Side-chain swaps in a minibinder against the antitoxin YwqK

The target is YwqK, the antitoxin component of the YwqJK toxin-antitoxin module from Pedobacter frigiditerrae.

Target sequence: MKRLLVLLCFFGICQTAFTQIKPIYFMGEVITRDSTKATSYAIYGKLSSEELWTIKRFDLYNNLIMTGTYKDVDLKTPHGKFTYYGDVDMFNNQYDTFYYFKDRYRFTSQMGNFIDGKKTGVWLSFYPDGKVLTSEVFVDNVLNGLYSSYDRKGKMISTGNYVNGKMHGEWLLHGGLQKDIYDLGSLKSSVKDKKLLRREYGSPVFN

Starting binder: DFDFDLLLDNIKSFLSSGSSKKSSKRKFRALVKFIISFAEYLWSTGAITEEELEKIIKIVKEYIKKYDPSGIIEFDD

In silico complex, binder last:
Amino acid sequence: MKRLLVLLCFFGICQTAFTQIKPIYFMGEVITRDSTKATSYAIYGKLSSEELWTIKRFDLYNNLIMTGTYKDVDLKTPHGKFTYYGDVDMFNNQYDTFYYFKDRYRFTSQMGNFIDGKKTGVWLSFYPDGKVLTSEVFVDNVLNGLYSSYDRKGKMISTGNYVNGKMHGEWLLHGGLQKDIYDLGSLKSSVKDKKLLRREYGSPVFN
Amino acid sequence: DFDFDLLLDNIKSFLSSGSSKKSSKRKFRALVKFIISFAEYLWSTGAITEEELEKIIKIVKEYIKKYDPSGIIEFDD
Repeated sequence: MKRLLVLLCFFGICQTAFTQIKPIYFMGEVITRDSTKATSYAIYGKLSSEELWTIKRFDLYNNLIMTGTYKDVDLKTPHGKFTYYGDVDMFNNQYDTFYYFKDRYRFTSQMGNFIDGKKTGVWLSFYPDGKVLTSEVFVDNVLNGLYSSYDRKGKMISTGNYVNGKMHGEWLLHGGLQKDIYDLGSLKSSVKDKKLLRREYGSPVFN
Repeated sequence: DFDFDLLLDNIKSFLSSGSSKKSSKRKFRALVKFIISFAEYLWSTGAITEEELEKIIKIVKEYIKKYDPSGIIEFDD
């Protein structure tokens, strides 16, 4: 009798949980109750020990596009690690590349953290093979700290610092063949190896 | 200045082209994702209205149902 009651309670709890879990529909970034308008949807659950809500978001083809955590059930305050997923074919078309993976066409495209609704710390974007494309540092949604970008082979293209959303100090561009000095967004000097730039990056069309 | 009817006609033309027998389903799905992303961007900038975005979404979903029905999930509202 106790085992039967436990089995019935377990099945009853499972049935109730499944019938109470509804997807959240999105049109763009706006929540809608009309699934005919939806271009993506999310499912979510609560992390019991932290009062956080973990979500998984999917496109119309049921591909996972994002995972993240929120402080509230209404999903208004992102807080914690966010991971975004992209489509290899769209990346290839946008960046004029030719990545191909057998039986896989999705990849981790971006990841970073939010604190109390604001981008915080290091945010990475990736090539389809997992190499870093960009590294950015945010403080309260504002670029503040080291920026780096890389080519497909992992060679640095650009690096420098942001201060309160503005380029500041030394910036190395085009793999180091150009050095710019900024004062809070104001370009103060620019030194180029024009000969090596032309050889490695091609000629500028007009200057 | 912004001509929504022309945009909509171009979207229909792209979807018809991308759903031909010569096109792969993978290319069609990439086209669908691009059109949706582009339309949502236009809405976010104010270039199109919410009603216009809804028209684009409806048309895209009609093409998916006709030419790639195995790829989409239907929700019970």

Every structure and outcome here comes from prediction, and none has been confirmed by experiment.

The first trial combines K33Y, G71V and E74V in the binder. This variant will presumably bind far more weakly than the starting design, which remains the reference. K33, on helix 2, forms salt bridges with the target's D59 and D87 and packs against its M90, though it also lies near the like charge of target R106. In the binder's tail, G71 grazes target L60 and Y61, and E74 has no lasting contact. The variant cannot be placed reliably on the target, so I can neither describe new contacts nor single out a swap.

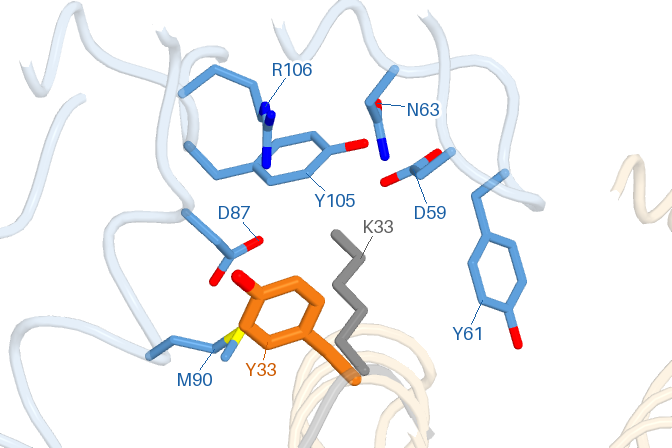
K33Y overlaid on the reference pose near target D59, D87 and M90, with the old side chain gray, the new one orange and target residues blue. Only one of the repeated predictions is pictured each time, with dashes for its possible hydrogen bonds; only those that persist from model to model count as bonds in the text.

Trial 2 makes L53S, E54A and D77N. My guess from the prediction is that they weaken binding, so the reference stays. On helix 3, L53 and E54 both rest against target M27, and E54 pairs with target K37. Serine hardly reaches the methionine, and alanine keeps some packing on the lysine but cannot form the salt bridge. Binder E50 takes over that pairing, while binder I57 loses contact with both target residues. At the C-terminus, N77 gives up the aspartate's hydrogen bonds to target S35. Thinner packing around the methionine is a plausible cause.

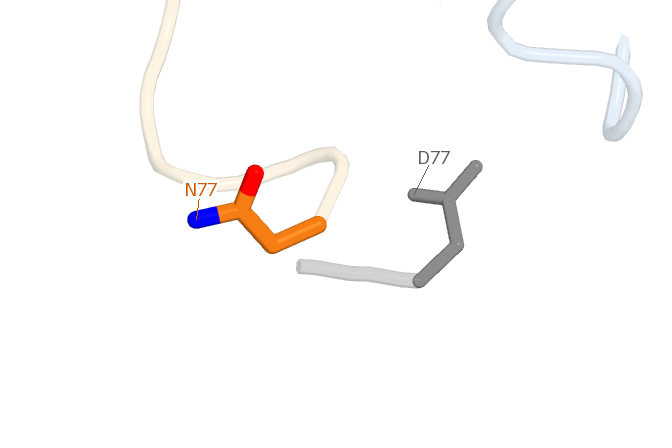
D77N, with the old binder overlaid on the new pose and no target residue close enough to draw.

Trial 3 is R29V alone. From what the model says, it likely diminishes binding severely, and no dependable pose emerges. R29 lies against target Y61 from helix 2. Valine is short, uncharged and less comfortable in a helix, and any of these could matter.

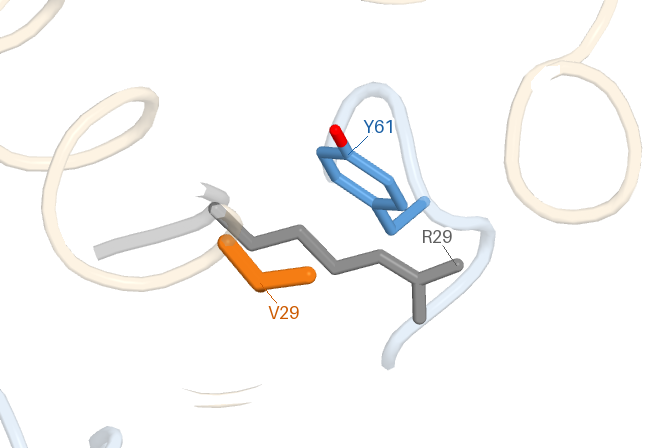
R29V beside target Y61.

Trial 4 brings R26E, R29M and I36M, all on helix 2. I would mark this down as probably a much worse binder, with no well-defined placement. R26 forms a salt bridge with target D89, so glutamate there would face an acid. The other swaps alter residues that pack on target Y61 and T39. Charge repulsion is a reasonable suspect, but the three effects cannot be separated.

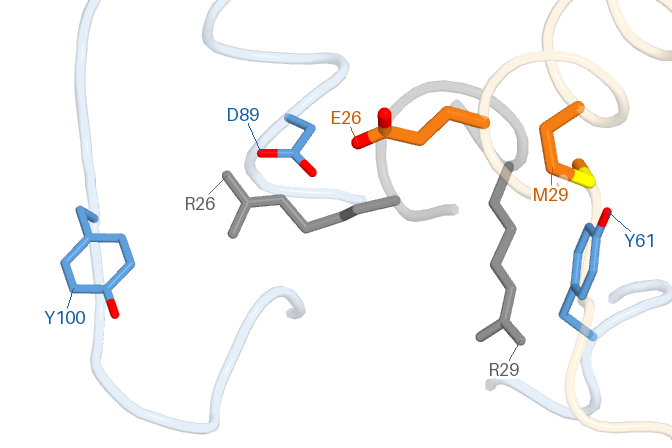
R26E and R29M overlaid on the reference pose near target Y61, D89 and Y100.

Trial 5 is E40F, which I flag as probably far looser than the reference. From helix 2, E40 hydrogen-bonds to the backbone of target G28 and to target T39, packing against both. Phenylalanine can make neither bond, which may be why the model cannot settle on a complex.

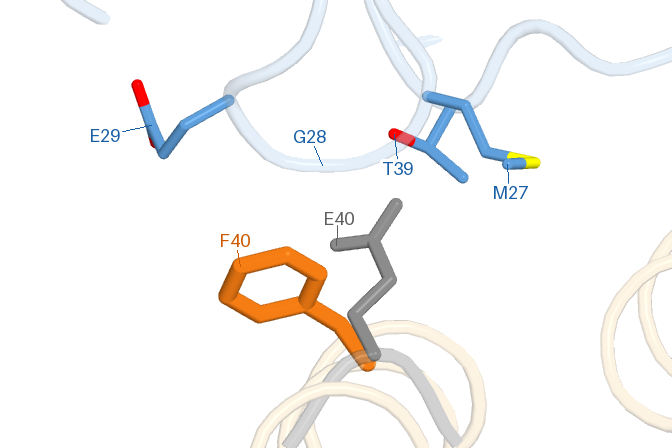
E40F near target M27, G28, E29 and T39.

Trial 6 tries E40H. It is predicted to render the binder much less potent, again without a trustworthy pose. Histidine can hydrogen-bond, so polarity alone seems insufficient. The two results suggest that this site suits the reach and shape of a glutamate carboxylate better than a ring.

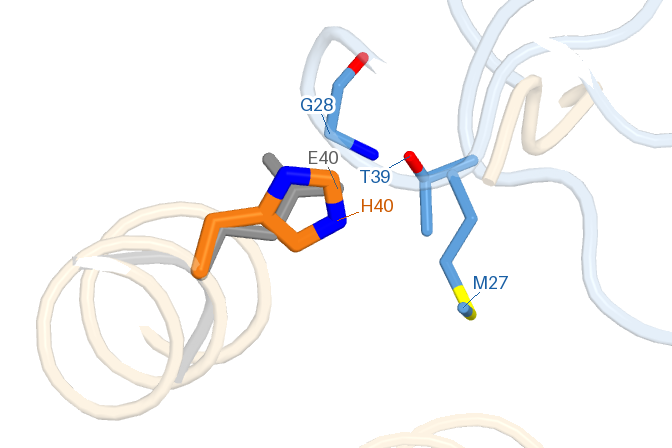
E40H overlaid on the reference pose near target M27, G28 and T39.

Trial 7 makes D77H. The variant will presumably bind on par with the reference, and it is not carried forward. D77 hydrogen-bonds to target S35 but sits near the like charge of target D34. Histidine holds no steady contact, while binder F75 gains packing on target S35, A38 and L60. The gains and losses may cancel, or the terminal residue may simply count for little.

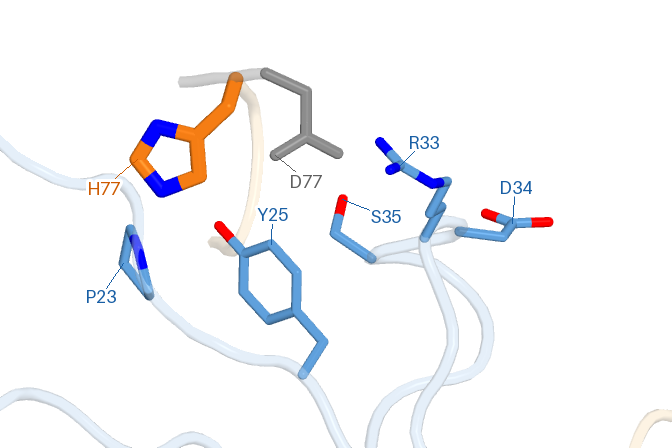
D77H near target Y25, R33, D34 and S35.

Trial 8 combines R29T, K61L and F75M. I expect a large loss of binding, and the model offers no reliable pose. K61, on helix 3, hydrogen-bonds to the backbone of target S35, T36 and A38, which a leucine side chain cannot do. F75 lies against target P23, Y25 and Y41, where methionine would offer no ring. R29 is also shortened again, so there are several candidate causes.

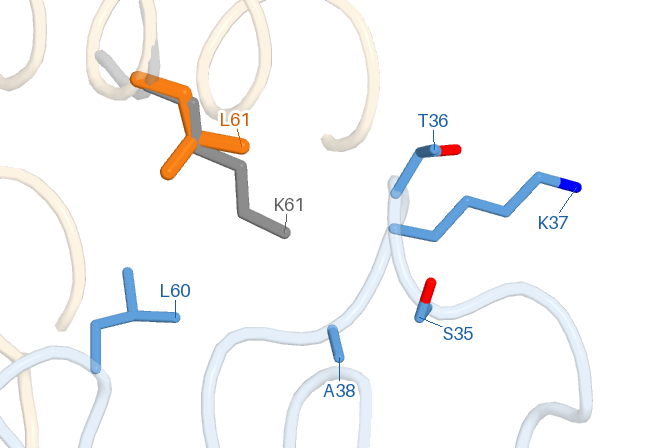
K61L overlaid on the reference pose near target S35, T36, A38 and L60.

Trial 9 takes D77N by itself. According to the model, it likely leaves binding about where it was, and the reference stands. The asparagine loses the hydrogen bonds and only brushes target R33 and S35. This points to the helix 3 swaps as the likelier source of the loss in trial 2.

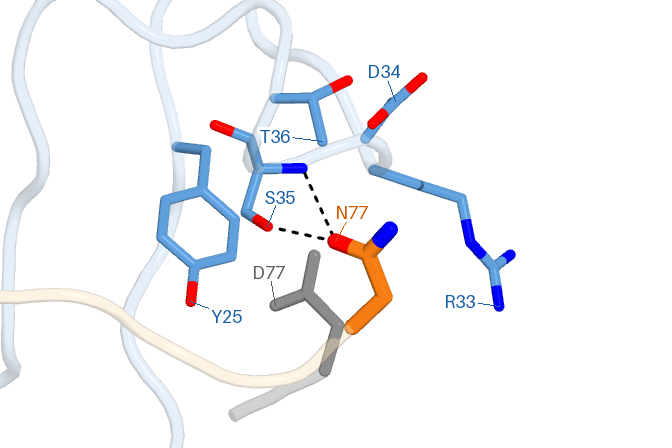
D77N near target R33, D34 and S35.

Trial 10 makes A30L, K33Y and E74V. This is probably a better binder, and it becomes the reference. Where A30 had no steady contact, leucine reaches target D89 and M90. Y33 trades the lysine's salt bridges for hydrogen bonds to target D59 and N63, and packs on target D59, Y61, D87 and M90. It also removes a positive charge from beside target R106. V74 has no steady contact, but binder F34 now meets target M90 and N93.

Fuller packing along helix 2 probably helps, though no single swap can claim the credit. Two of these swaps also appeared in trial 1, which casts suspicion on G71V there, unless they depend on L30.

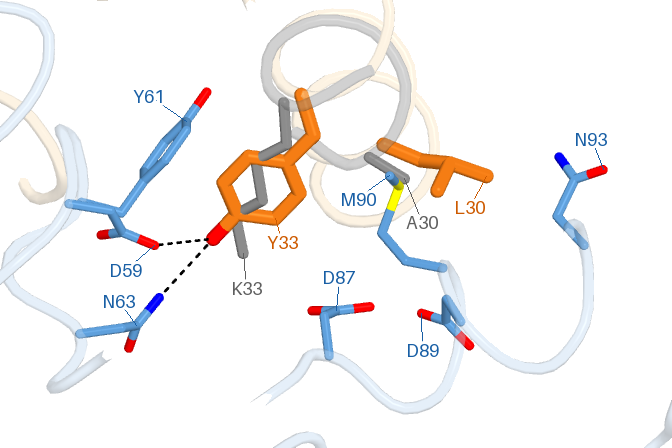
K33Y and A30L among target D59, Y61, N63, D87, D89 and M90.

Trial 11 adds F34K on helix 2. I flag it as probably tighter than the reference, which it replaces. Lysine keeps the contact with target N93 and gives up the one with target M90. Nearby, binder R29 gains salt bridges to target D87 and D89, while binder R26 loses its bridge to the former and packs on the latter. K34 forms no salt bridge itself, so any benefit looks indirect, perhaps from extra positive charge near an acidic patch.

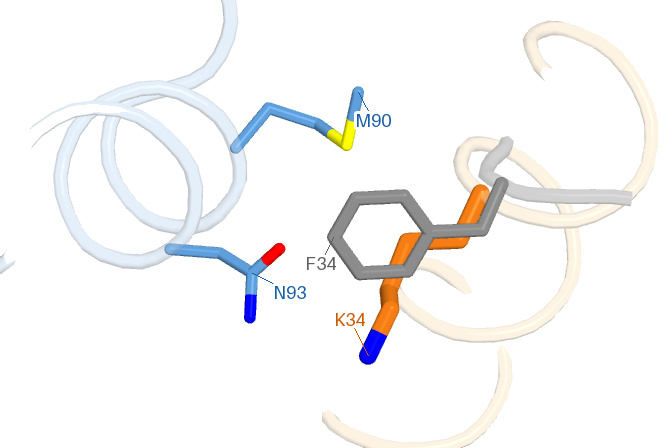
F34K beside target M90 and N93.

Trial 12 is G71V alone. It is expected to leave the binder far less potent, with no credible pose. In the current reference, the backbone of G71 hydrogen-bonds to target N62. Glycine allows backbone angles and close approaches that valine resists, so the tail may need it to lie against the target. That would also fit trial 1.

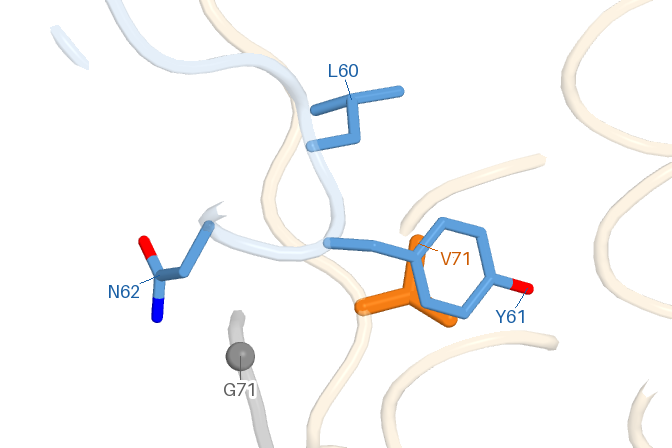
G71V overlaid on the reference pose near target L60, Y61 and N62.

Trial 13 combines R29V, K61I and D77N. The variant will presumably bind much more weakly than the reference. V29 still touches target Y61, but loses target Y105 and both salt bridges. I61 packs on target K37 in place of the lysine's three backbone hydrogen bonds. N77 gains a hydrogen bond to target S35, and given trial 9, I suspect the other two swaps.

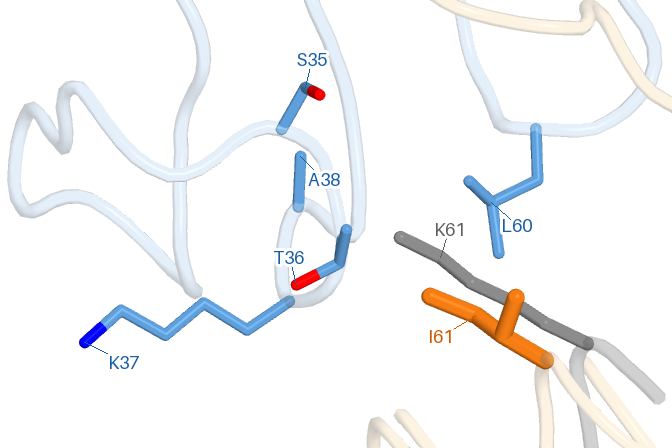
K61I near target S35, T36, K37, A38 and L60.

Trial 14 makes R29L, I72M and F75M. My guess is that binding weakens sharply, and the model finds no convincing placement. Leucine cannot keep the salt bridges of R29, which is a likely cost. I72 only skims target L60, whereas F75 in this reference packs against target A38, T39, S40, Y41, D59 and L60. A flexible methionine may fill that site less well.

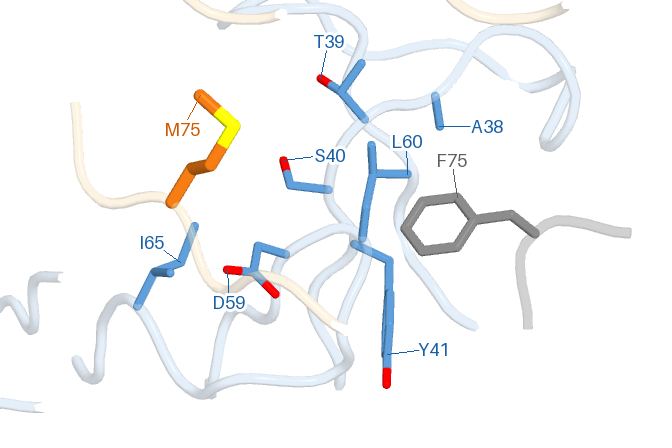
F75M overlaid on the reference pose near target A38, T39, S40, Y41, D59 and L60.

Trial 15 brings L30K, E50D and F75V. The model indicates that together they likely diminish binding greatly. K30 still packs on target D89 and M90, and D50, on helix 3, keeps target M27 while adding target K37. V75 retains none of the phenylalanine's contacts and touches only target Y25. Binder E40 also loses its bond to the backbone of target G28. The vacated phenylalanine site is my main suspect, though that swap is never tested alone.

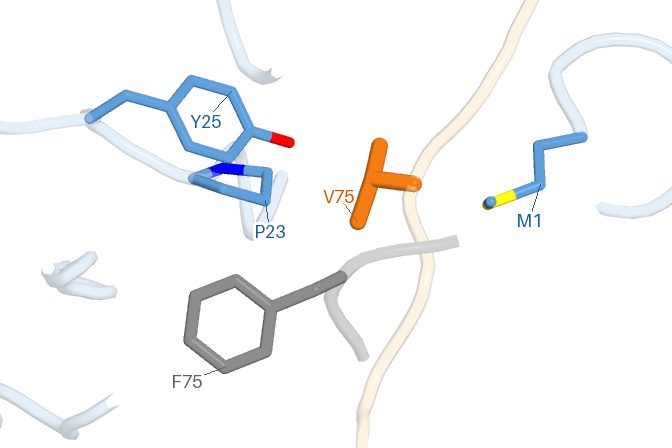
F75V near target M1, P23 and Y25, with the old binder overlaid on the new pose.

Trial 16 is S37Y, on helix 2. I would note it as probably a neutral change, and it is not kept. Serine has no steady contact, and tyrosine reaches target M90. Binder L30 and Y33 already pack on that methionine, so further cover may add little.

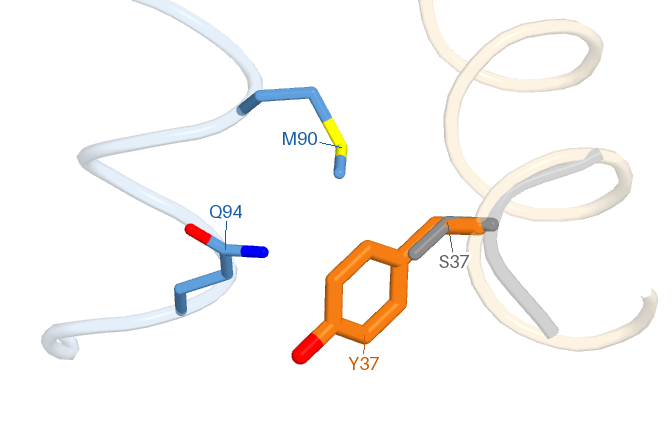
S37Y beside target M90 and Q94.

Trial 17 combines Y33S, K58Q and K61Q. I flag these as probably much looser than the reference. S33 keeps only target M90, losing both hydrogen bonds and the rest of the ring's packing. Q58, on helix 3, just grazes target T36, where the lysine had no steady contact. Q61 preserves the backbone hydrogen bonds to target S35 and A38 but not the one to T36. The tail also loses its bonds from G71 to target N62 and from V74 to target Y25. Losing the tyrosine looks costly, but the weaker hold at position 61 may contribute.

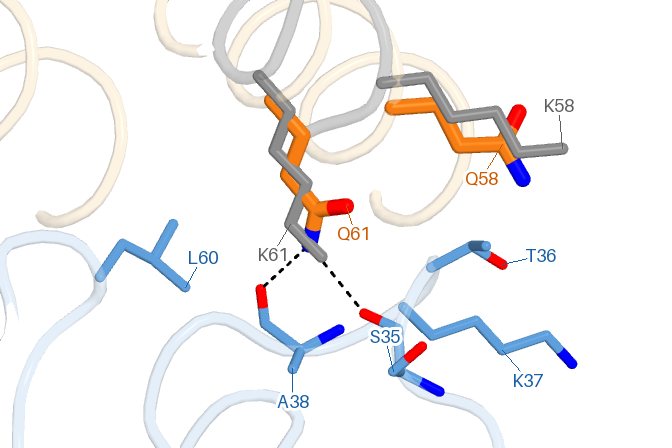
K61Q and K58Q near target S35, T36, K37, A38 and L60.

The best design overall is the one from trial 11. It carries A30L, K33Y, F34K and E74V, and is predicted to bind far better than the start, with a confidently modelled interface.

Final binder: DFDFDLLLDNIKSFLSSGSSKKSSKRKFRLLVYKIISFAEYLWSTGAITEEELEKIIKIVKEYIKKYDPSGIIVFDD

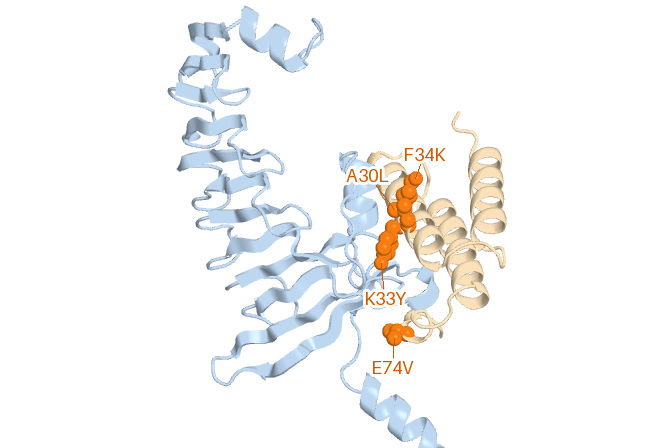
The final complex, with the target pale blue, the binder pale orange and the side chains that differ from the start shown as orange spheres.

For this target, the predictions favor a helix 2 that combines positive charge with close packing. Binder R26 and R29 address the acidic patch at target D87 and D89, and position 34 does better with lysine than with phenylalanine. L30 and Y33, supported as a combination, cover target M90, with the tyrosine also hydrogen-bonding to target D59 and N63. Further along, binder E40 supplies a carboxylate to target G28 and T39.

Around target M27, the favored binder residues are the bulky hydrophobics W43, L53 and I57, with E54 pairing with target K37 and K61 donating hydrogen bonds to the backbone of target S35, T36 and A38. The tail appears to need glycine at 71 and a large aromatic at 75, although the evidence for 53, 54, 61 and 75 comes from combined swaps, and 43 and 57 are never varied. Binder positions 37 and 77 tolerate the changes tried without gaining from them. The predictions argue most directly against shortening R29, putting a ring at 40 or placing a branched side chain at 71.